# Nanobody substitutions against a HIT domain-containing protein

The target is a HIT domain-containing protein from an Actinomycetes bacterium.

Target sequence: MPDECLFCKLVREGEHVGKTDGFVAIRDANPKAETHLLVLPERHVDTFRDVAAFPPHEAKRMLDFVAETARDAGLSDYRVVVNVGERAGQTIFHLHWHVLGGRVSGMPV

Starting nanobody (numbered sequentially): QVQLVETGGGLVQPGGSLRLSCTASGFTIRHVQMTWYRQAPGKQRELVAVISRSGDYTNYTDSVRGRFTISRDNTKNMVYLQMNSLKPEDTAVYYCNVEILTSWGQGTQVTVSS

Here is the predicted structure of the unmutated complex.
Amino acid sequence: MPDECLFCKLVREGEHVGKTDGFVAIRDANPKAETHLLVLPERHVDTFRDVAAFPPHEAKRMLDFVAETARDAGLSDYRVVVNVGERAGQTIFHLHWHVLGGRVSGMPV
Amino acid sequence: QVQLVETGGGLVQPGGSLRLSCTASGFTIRHVQMTWYRQAPGKQRELVAVISRSGDYTNYTDSVRGRFTISRDNTKNMVYLQMNSLKPEDTAVYYCNVEILTSWGQGTQVTVSS
Repeated sequence: MPDECLFCKLVREGEHVGKTDGFVAIRDANPKAETHLLVLPERHVDTFRDVAAFPPHEAKRMLDFVAETARDAGLSDYRVVVNVGERAGQTIFHLHWHVLGGRVSGMPV
Repeated sequence: QVQLVETGGGLVQPGGSLRLSCTASGFTIRHVQMTWYRQAPGKQRELVAVISRSGDYTNYTDSVRGRFTISRDNTKNMVYLQMNSLKPEDTAVYYCNVEILTSWGQGTQVTVSS
């Protein structure tokens, strides 16, 4: 059986809109806003609960890259969302940050 | 390459049963929630059932609750839909997918008619 996570595969083989050491940004295939990007670590971490797996400098780099991704996409105002667990809407268990800009559809405020 | 292949559809009389299978290739399903959808002629595709990555949480659209059972076998990279007490209203093409994917398999036709 293939043992590769879907997002691990996209990190290795997909088109990236941005990249830094240990992190990539990609477009969400099913956007919920005019701009909908995903920031994810190359390291497979299931959920936000598990962020202790990152050394402090990598955790800081992750947060900085989320902000840089929004800026590089031309967003002045945006939403950053992490879903944690199935009941909160997480469907892919590889940590990813949603960056949502412009007119947002289908998402409660 | 990512593929999802649905099988197990057919023609069945009302009250009958069918078991659908979804085989995934190109990725492991053990990290993802899996979903069955269906699309009847002239209607939009609708969610039927969801199953968590471990199988410990499932949910169903109201019209199939109590009649359909979603299950998975992560070692075989497969998802199943057991459909019991079938009704003509269940006639549709059935698809499995992961919410993030935009590509769909060919689906499997289920036809319930007397």

All structures and binding effects are computed rather than measured, and may be mistaken.

## 1. T28Y and L101R

In the starting design, the first baseline, CDR1 Thr28 lies against target Asp3 and Glu4 and shares a backbone hydrogen bond with Glu4, while CDR3 Leu101 contacts target Leu6. With both replaced, computed binding goes down, and the model cannot place the nanobody reliably. Tyrosine may crowd its site, or arginine may suit the nonpolar Leu6 poorly; the two effects cannot be separated.

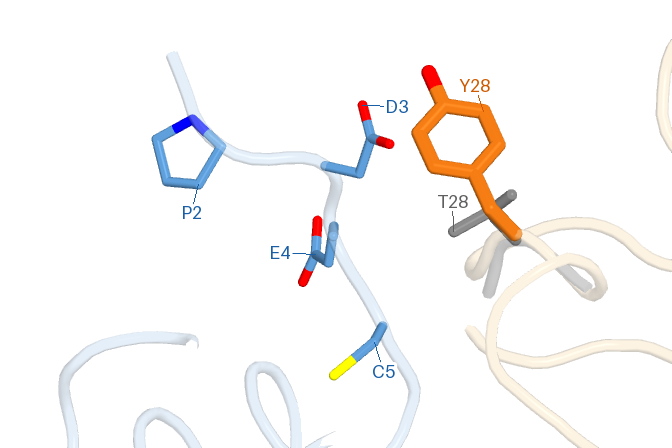
T28Y beside target Pro2, Asp3, Glu4 and Cys5, with the old side chain gray, the new one orange and target residues blue. The close-ups each come from a single predicted structure, whose polar contacts are dashed; the text goes by what most predictions agree on, which may be fewer bonds.

## 2. F27L

Phe27 in CDR1 rests on Leu6, in a helix near the target's N-terminus. The leucine variant ranks lower, and its placement is uncertain. Leucine remains hydrophobic, so the size or flat face of the ring may matter here.

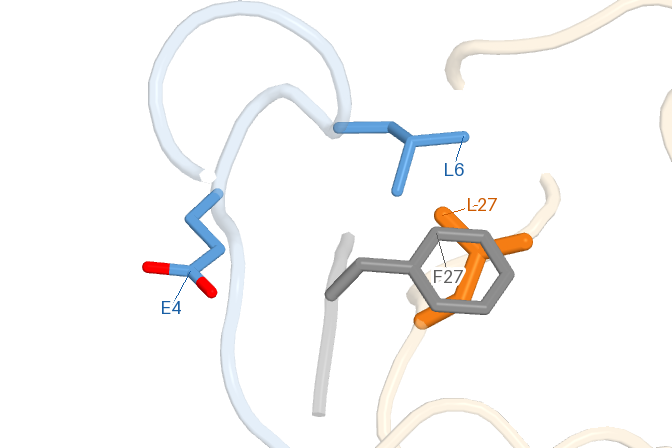
F27L with target Glu4 and Leu6.

## 3. H31W

CDR1 His31 contacts target Cys5 and His44, and its backbone hydrogen-bonds to that of target Phe93. Tryptophan leaves computed binding about level, and the baseline stands. It keeps these interactions and reaches target Asp46, while binder Thr28 adds a backbone bond to target Pro2. The site appears to have room for a large ring without rewarding this one.

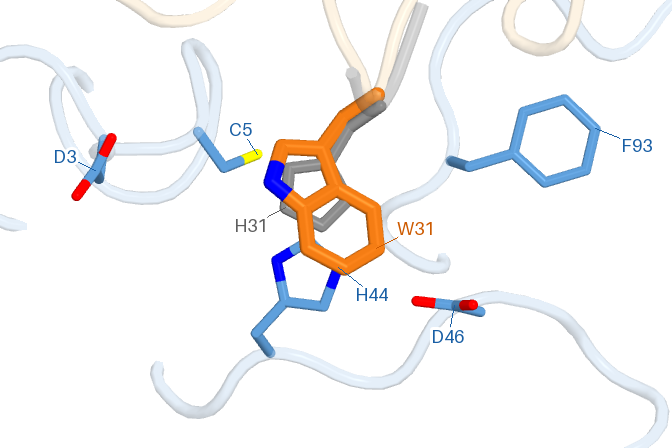
H31W with target Asp3, Cys5, His44, Asp46 and Phe93.

## 4. F27K

Lysine replaces the binder phenylalanine that covers target Leu6. By the model, this variant is far less likely to bind, and no dependable complex emerges. A flexible, charged chain is probably a poor partner for leucine, and target Lys9 nearby may repel it.

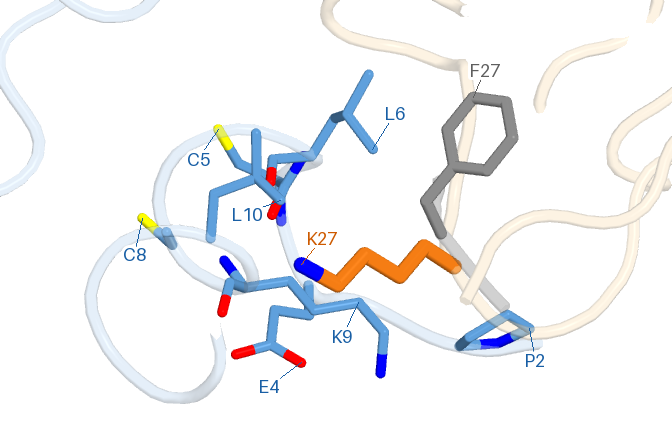
F27K, overlaid on the earlier design's pose, with target Pro2, Glu4, Cys5, Leu6, Lys9 and neighbors.

## 5. T102V

Thr102 in CDR3 sits against Ala29 in a target loop. Computed binding falls with valine, and the binding geometry becomes uncertain. The two side chains have similar shapes, which suggests a role for the hydroxyl, although the Ala29 contact does not explain it.

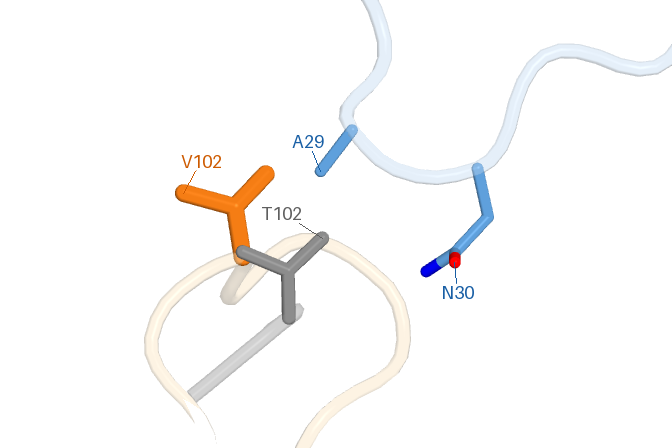
T102V with target Ala29 and Asn30.

## 6. H31R and I100R

Binder His31 lies against target Cys5 and His44. CDR3 Ile100 meets target Phe7 and Ile92 and hydrogen-bonds to Asn30 through backbone. The double variant ranks about the same and is not retained.

Arg31 keeps the backbone bond to target Phe93, hydrogen-bonds to His44 and forms a salt bridge with Asp46, whereas Arg100 only grazes Ala29 and Asn30. Binder Val98 picks up target Ile92, but binder Arg53 loses its own Asp46 bridge and Ser52 leaves target Glu86. Gains and losses may cancel.

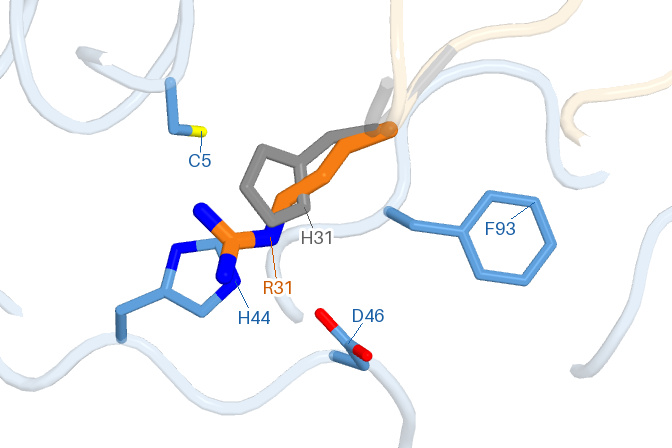
H31R with target Cys5, His44, Asp46 and Phe93.

## 7. I100V

This substitution shortens the binder side chain that touches target Phe7 and Ile92. Computed binding is essentially unchanged, so the baseline keeps isoleucine. Val100 retains both contacts and adds target Leu6, though the Asn30 bond is absent; binder Thr28 again bonds to target Pro2. Isoleucine's extra carbon seems dispensable.

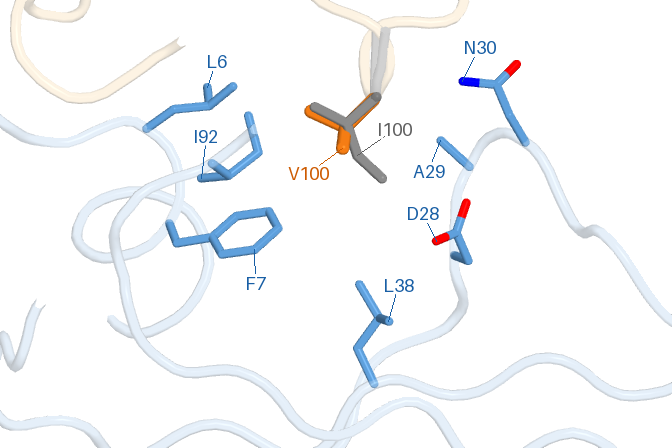
I100V with target Leu6, Phe7, Asn30, Ile92 and neighbors.

## 8. T102Y

An aromatic ring replaces binder Thr102 next to target Ala29. The design ranks lower, with no trustworthy placement. Tyrosine carries a hydroxyl, but much farther from the backbone. Taken with valine, this suggests a preference for a compact polar residue.

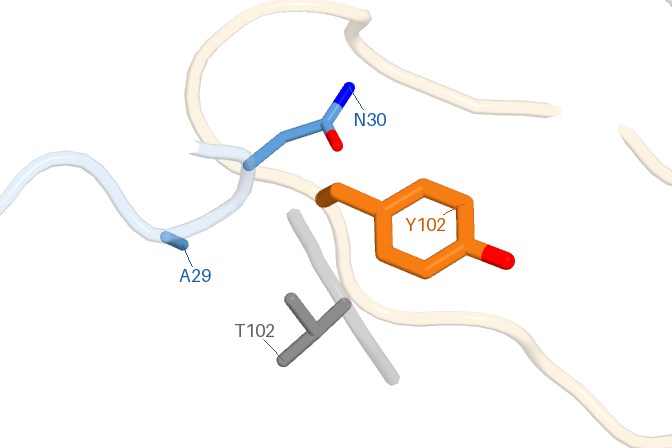
T102Y with target Ala29 and Asn30.

## 9. F27S and S52Y

Binder Phe27 contacts target Leu6, and CDR2 Ser52 contacts target Glu86. Changing both makes binding less likely by the model, which finds no convincing arrangement. Losing the ring at 27 fits the leucine and lysine results, but crowding by Tyr52 could also contribute.

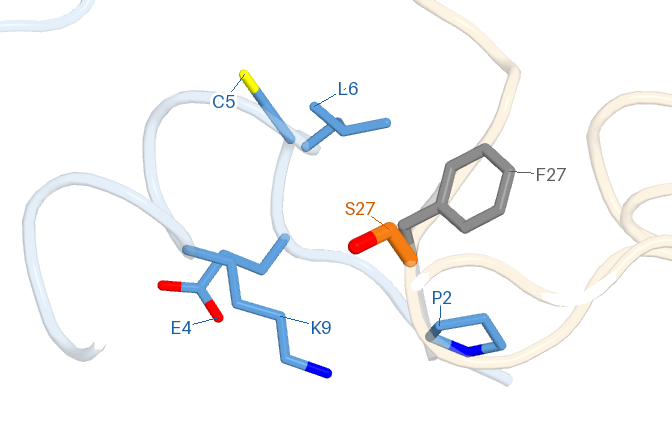
F27S with target Pro2, Glu4, Cys5, Leu6 and Lys9.

## 10. R53H and I100A

CDR2 Arg53 forms a salt bridge with target Asp46, a hydrogen bond to Glu86 through backbone, and a contact with Phe93. Binder Ile100 engages target Phe7, Ile92 and Asn30. Computed binding goes up, and the pair enters the baseline.

His53 keeps only the Phe93 contact, and Ala100 only Phe7. However, binder Ser52 now hydrogen-bonds to target Glu86, and binder Tyr57 settles against it. Smaller side chains may let CDR2 seat better, though neither substitution can be credited alone.

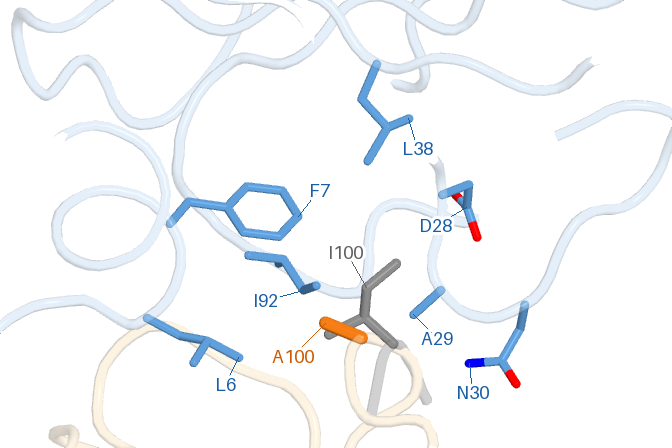
I100A with target Leu6, Phe7, Asn30, Ile92 and neighbors.

## 11. H31Y

Binder His31 still touches target Cys5 and His44 and bonds to the backbone of Phe93. The tyrosine variant ranks higher and becomes the baseline. Tyr31 preserves these interactions and also leans on Phe93, while contacts fade between binder Tyr57 and target Glu86 and between binder Ala100 and target Phe7. Since tryptophan made no difference in the earlier background, ring fit probably matters more than bulk.

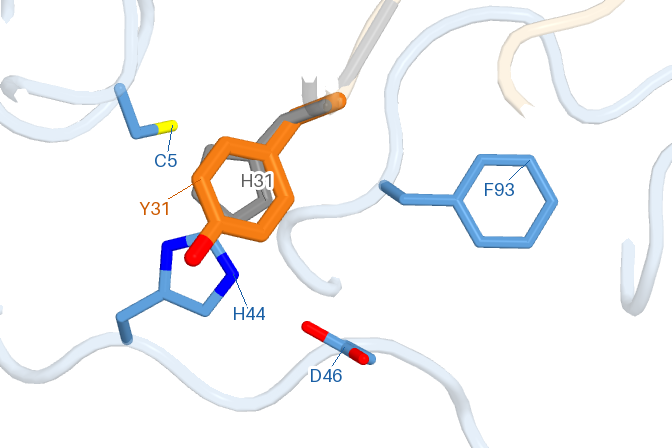
H31Y with target Cys5, His44, Asp46 and Phe93.

## 12. V32F

CDR1 Val32 lies against target Ile92. Computed binding drops sharply with phenylalanine, and the complex is no longer reliably modelled. Both neighboring binder residues make backbone hydrogen bonds to this target loop, so a large ring could plausibly push the two backbones apart.

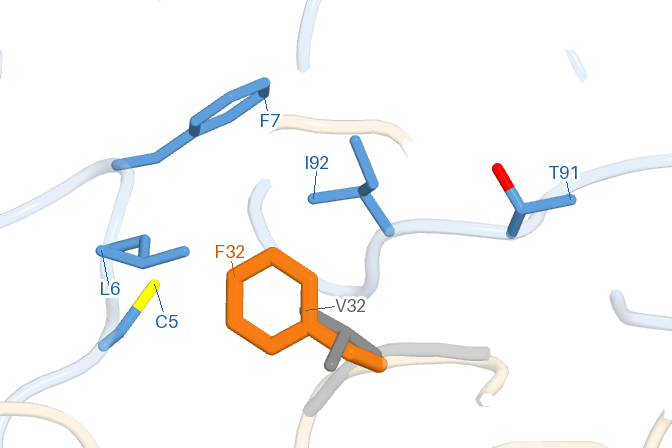
V32F with target Cys5, Leu6, Phe7, Thr91 and Ile92.

## 13. F27K

Lysine is introduced into the current baseline, where binder Phe27 still covers target Leu6. The variant ranks far lower and again lacks a credible placement. Improvements elsewhere apparently cannot offset exchanging this ring for a charge.

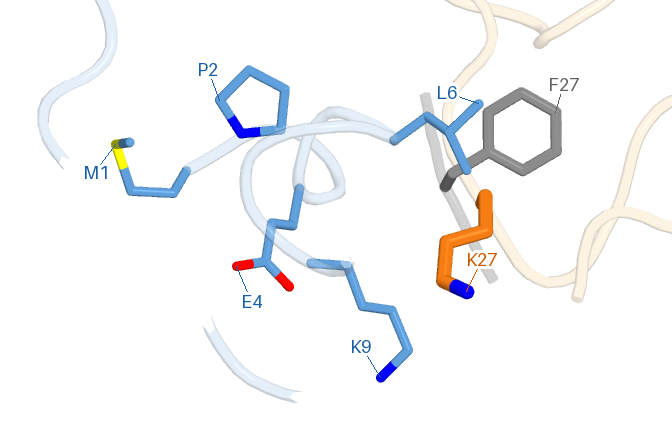
F27K with target Met1, Pro2, Glu4, Leu6 and Lys9.

## 14. Y57L

CDR2 Tyr57 makes only marginal contact with target Glu86. With leucine the nanobody is more likely to bind, by the model, and the substitution is carried forward. Leu57 nestles against target Glu86 and Arg87. Although both are charged, their carbon stems offer a nonpolar surface that a branched chain may fit better than a rigid ring.

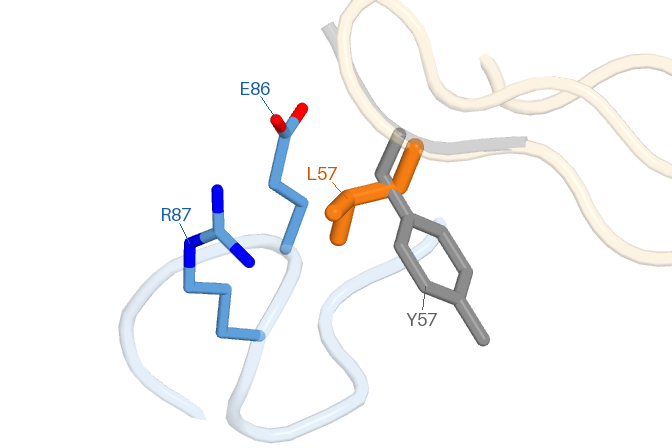
Y57L with target Glu86 and Arg87.

## 15. L57S

Serine replaces the binder leucine resting on target Glu86 and Arg87. Computed binding goes down, and leucine stays. Ser57 merely brushes Glu86 and no longer reaches Arg87, suggesting that leucine supplies useful packing beyond simply removing tyrosine's bulk.

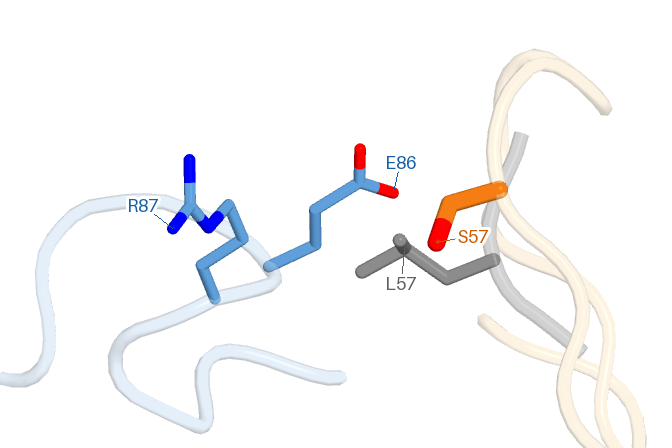
L57S with target Glu86 and Arg87.

## 16. G26Y and Q33V

In CDR1, Gly26 scarcely meets target Lys9, while Gln33 contacts target Thr91 and shares a backbone hydrogen bond with it. Together the substitutions rank far lower.

Their own contacts hardly change and do not explain the drop. Elsewhere, binder Ser54 loses a hydrogen bond to target Glu86 and binder Glu99 loses packing on target Asn30, although His53 now lies against Glu86 and Asp56 moves away from its like charge. Either substitution may have shifted the loops.

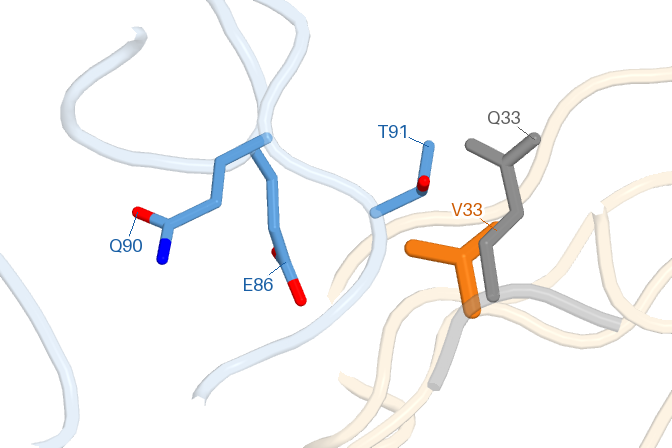
Q33V with target Glu86, Gln90 and Thr91.

## 17. Y31H and E99Y

Binder Tyr31 contacts target Cys5, His44 and Phe93. CDR3 Glu99 forms a salt bridge with target Lys32, hydrogen-bonds to Thr91, and both touches and bonds to Asn30. The model rates this variant much less likely to bind.

His31 keeps tyrosine's contacts and adds a hydrogen bond to the Phe93 backbone. Tyr99 holds on to Asn30, with an extra bond, but loses Lys32 and Thr91. Removing the carboxylate is a plausible cause, yet undoing the favorable H31Y probably contributes too.

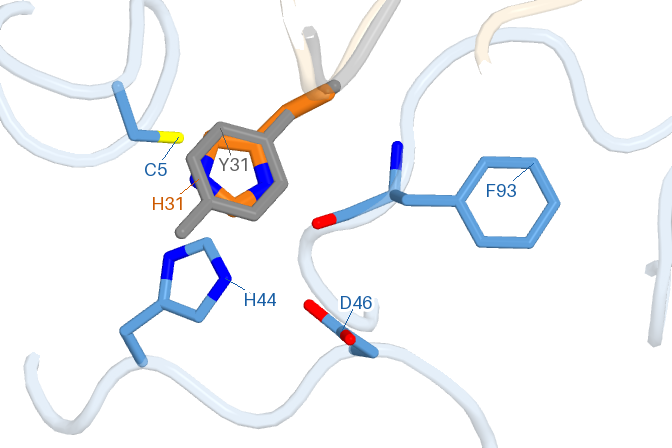
Y31H with target Cys5, His44, Asp46 and Phe93.

## 18. D56R

CDR2 Asp56 sits close to target Glu86, placing two negative charges together. Reversing the binder's charge leaves computed binding about where it was, and aspartate remains. Arg56 only skims Glu86 and forms no salt bridge, while binder Thr28 gains a backbone bond to target Pro2. The apparent repulsion may cost little.

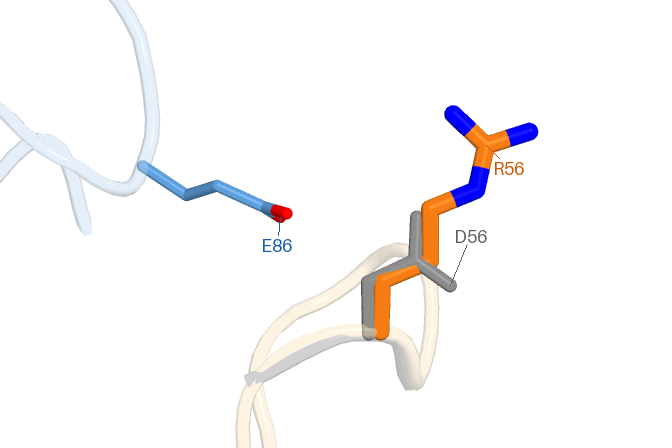
D56R with target Glu86.

## Final design and target preferences

The best design comes from round 14 and carries H31Y, R53H, Y57L and I100A. It ranks far higher than the start, with a confidently predicted interface.

Final nanobody: QVQLVETGGGLVQPGGSLRLSCTASGFTIRYVQMTWYRQAPGKQRELVAVISHSGDLTNYTDSVRGRFTISRDNTKNMVYLQMNSLKPEDTAVYYCNVEALTSWGQGTQVTVSS

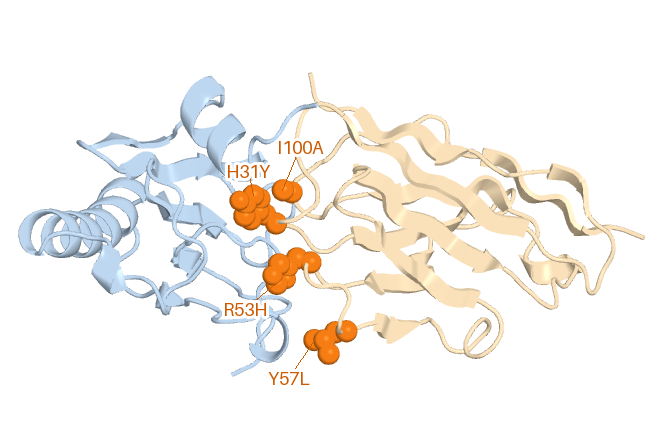
The final complex, with the target pale blue, the nanobody pale orange and side chains that differ from the start as orange spheres.

The predictions favor a CDR1 that follows the target's backbone, with hydrogen bonds from binder positions 28, 31 and 33 to target Glu4, Phe93 and Thr91. Its preferred side chains are phenylalanine at 27 over target Leu6, tyrosine at 31 among target Cys5, His44 and Phe93, and a compact valine at 32 against target Ile92.

In CDR2, the favored arrangement surrounds target Glu86 with hydrogen bonds from binder Ser52, His53 and Ser54, while Leu57 covers Glu86 and Arg87. In CDR3, it keeps Glu99 paired with target Lys32, Leu101 on target Leu6 and Thr102 on target Ala29, although Glu99 and Leu101 were never changed alone. Position 100 tolerates smaller side chains.

The predictions argue against lysine or leucine at binder position 27, a bulky ring at 32, serine at 57, and valine or tyrosine at 102. Arginines aimed at the target's acidic residues bring no computed gain in the variants tried, so well-fitted packing and hydrogen bonds appear more promising than added positive charge.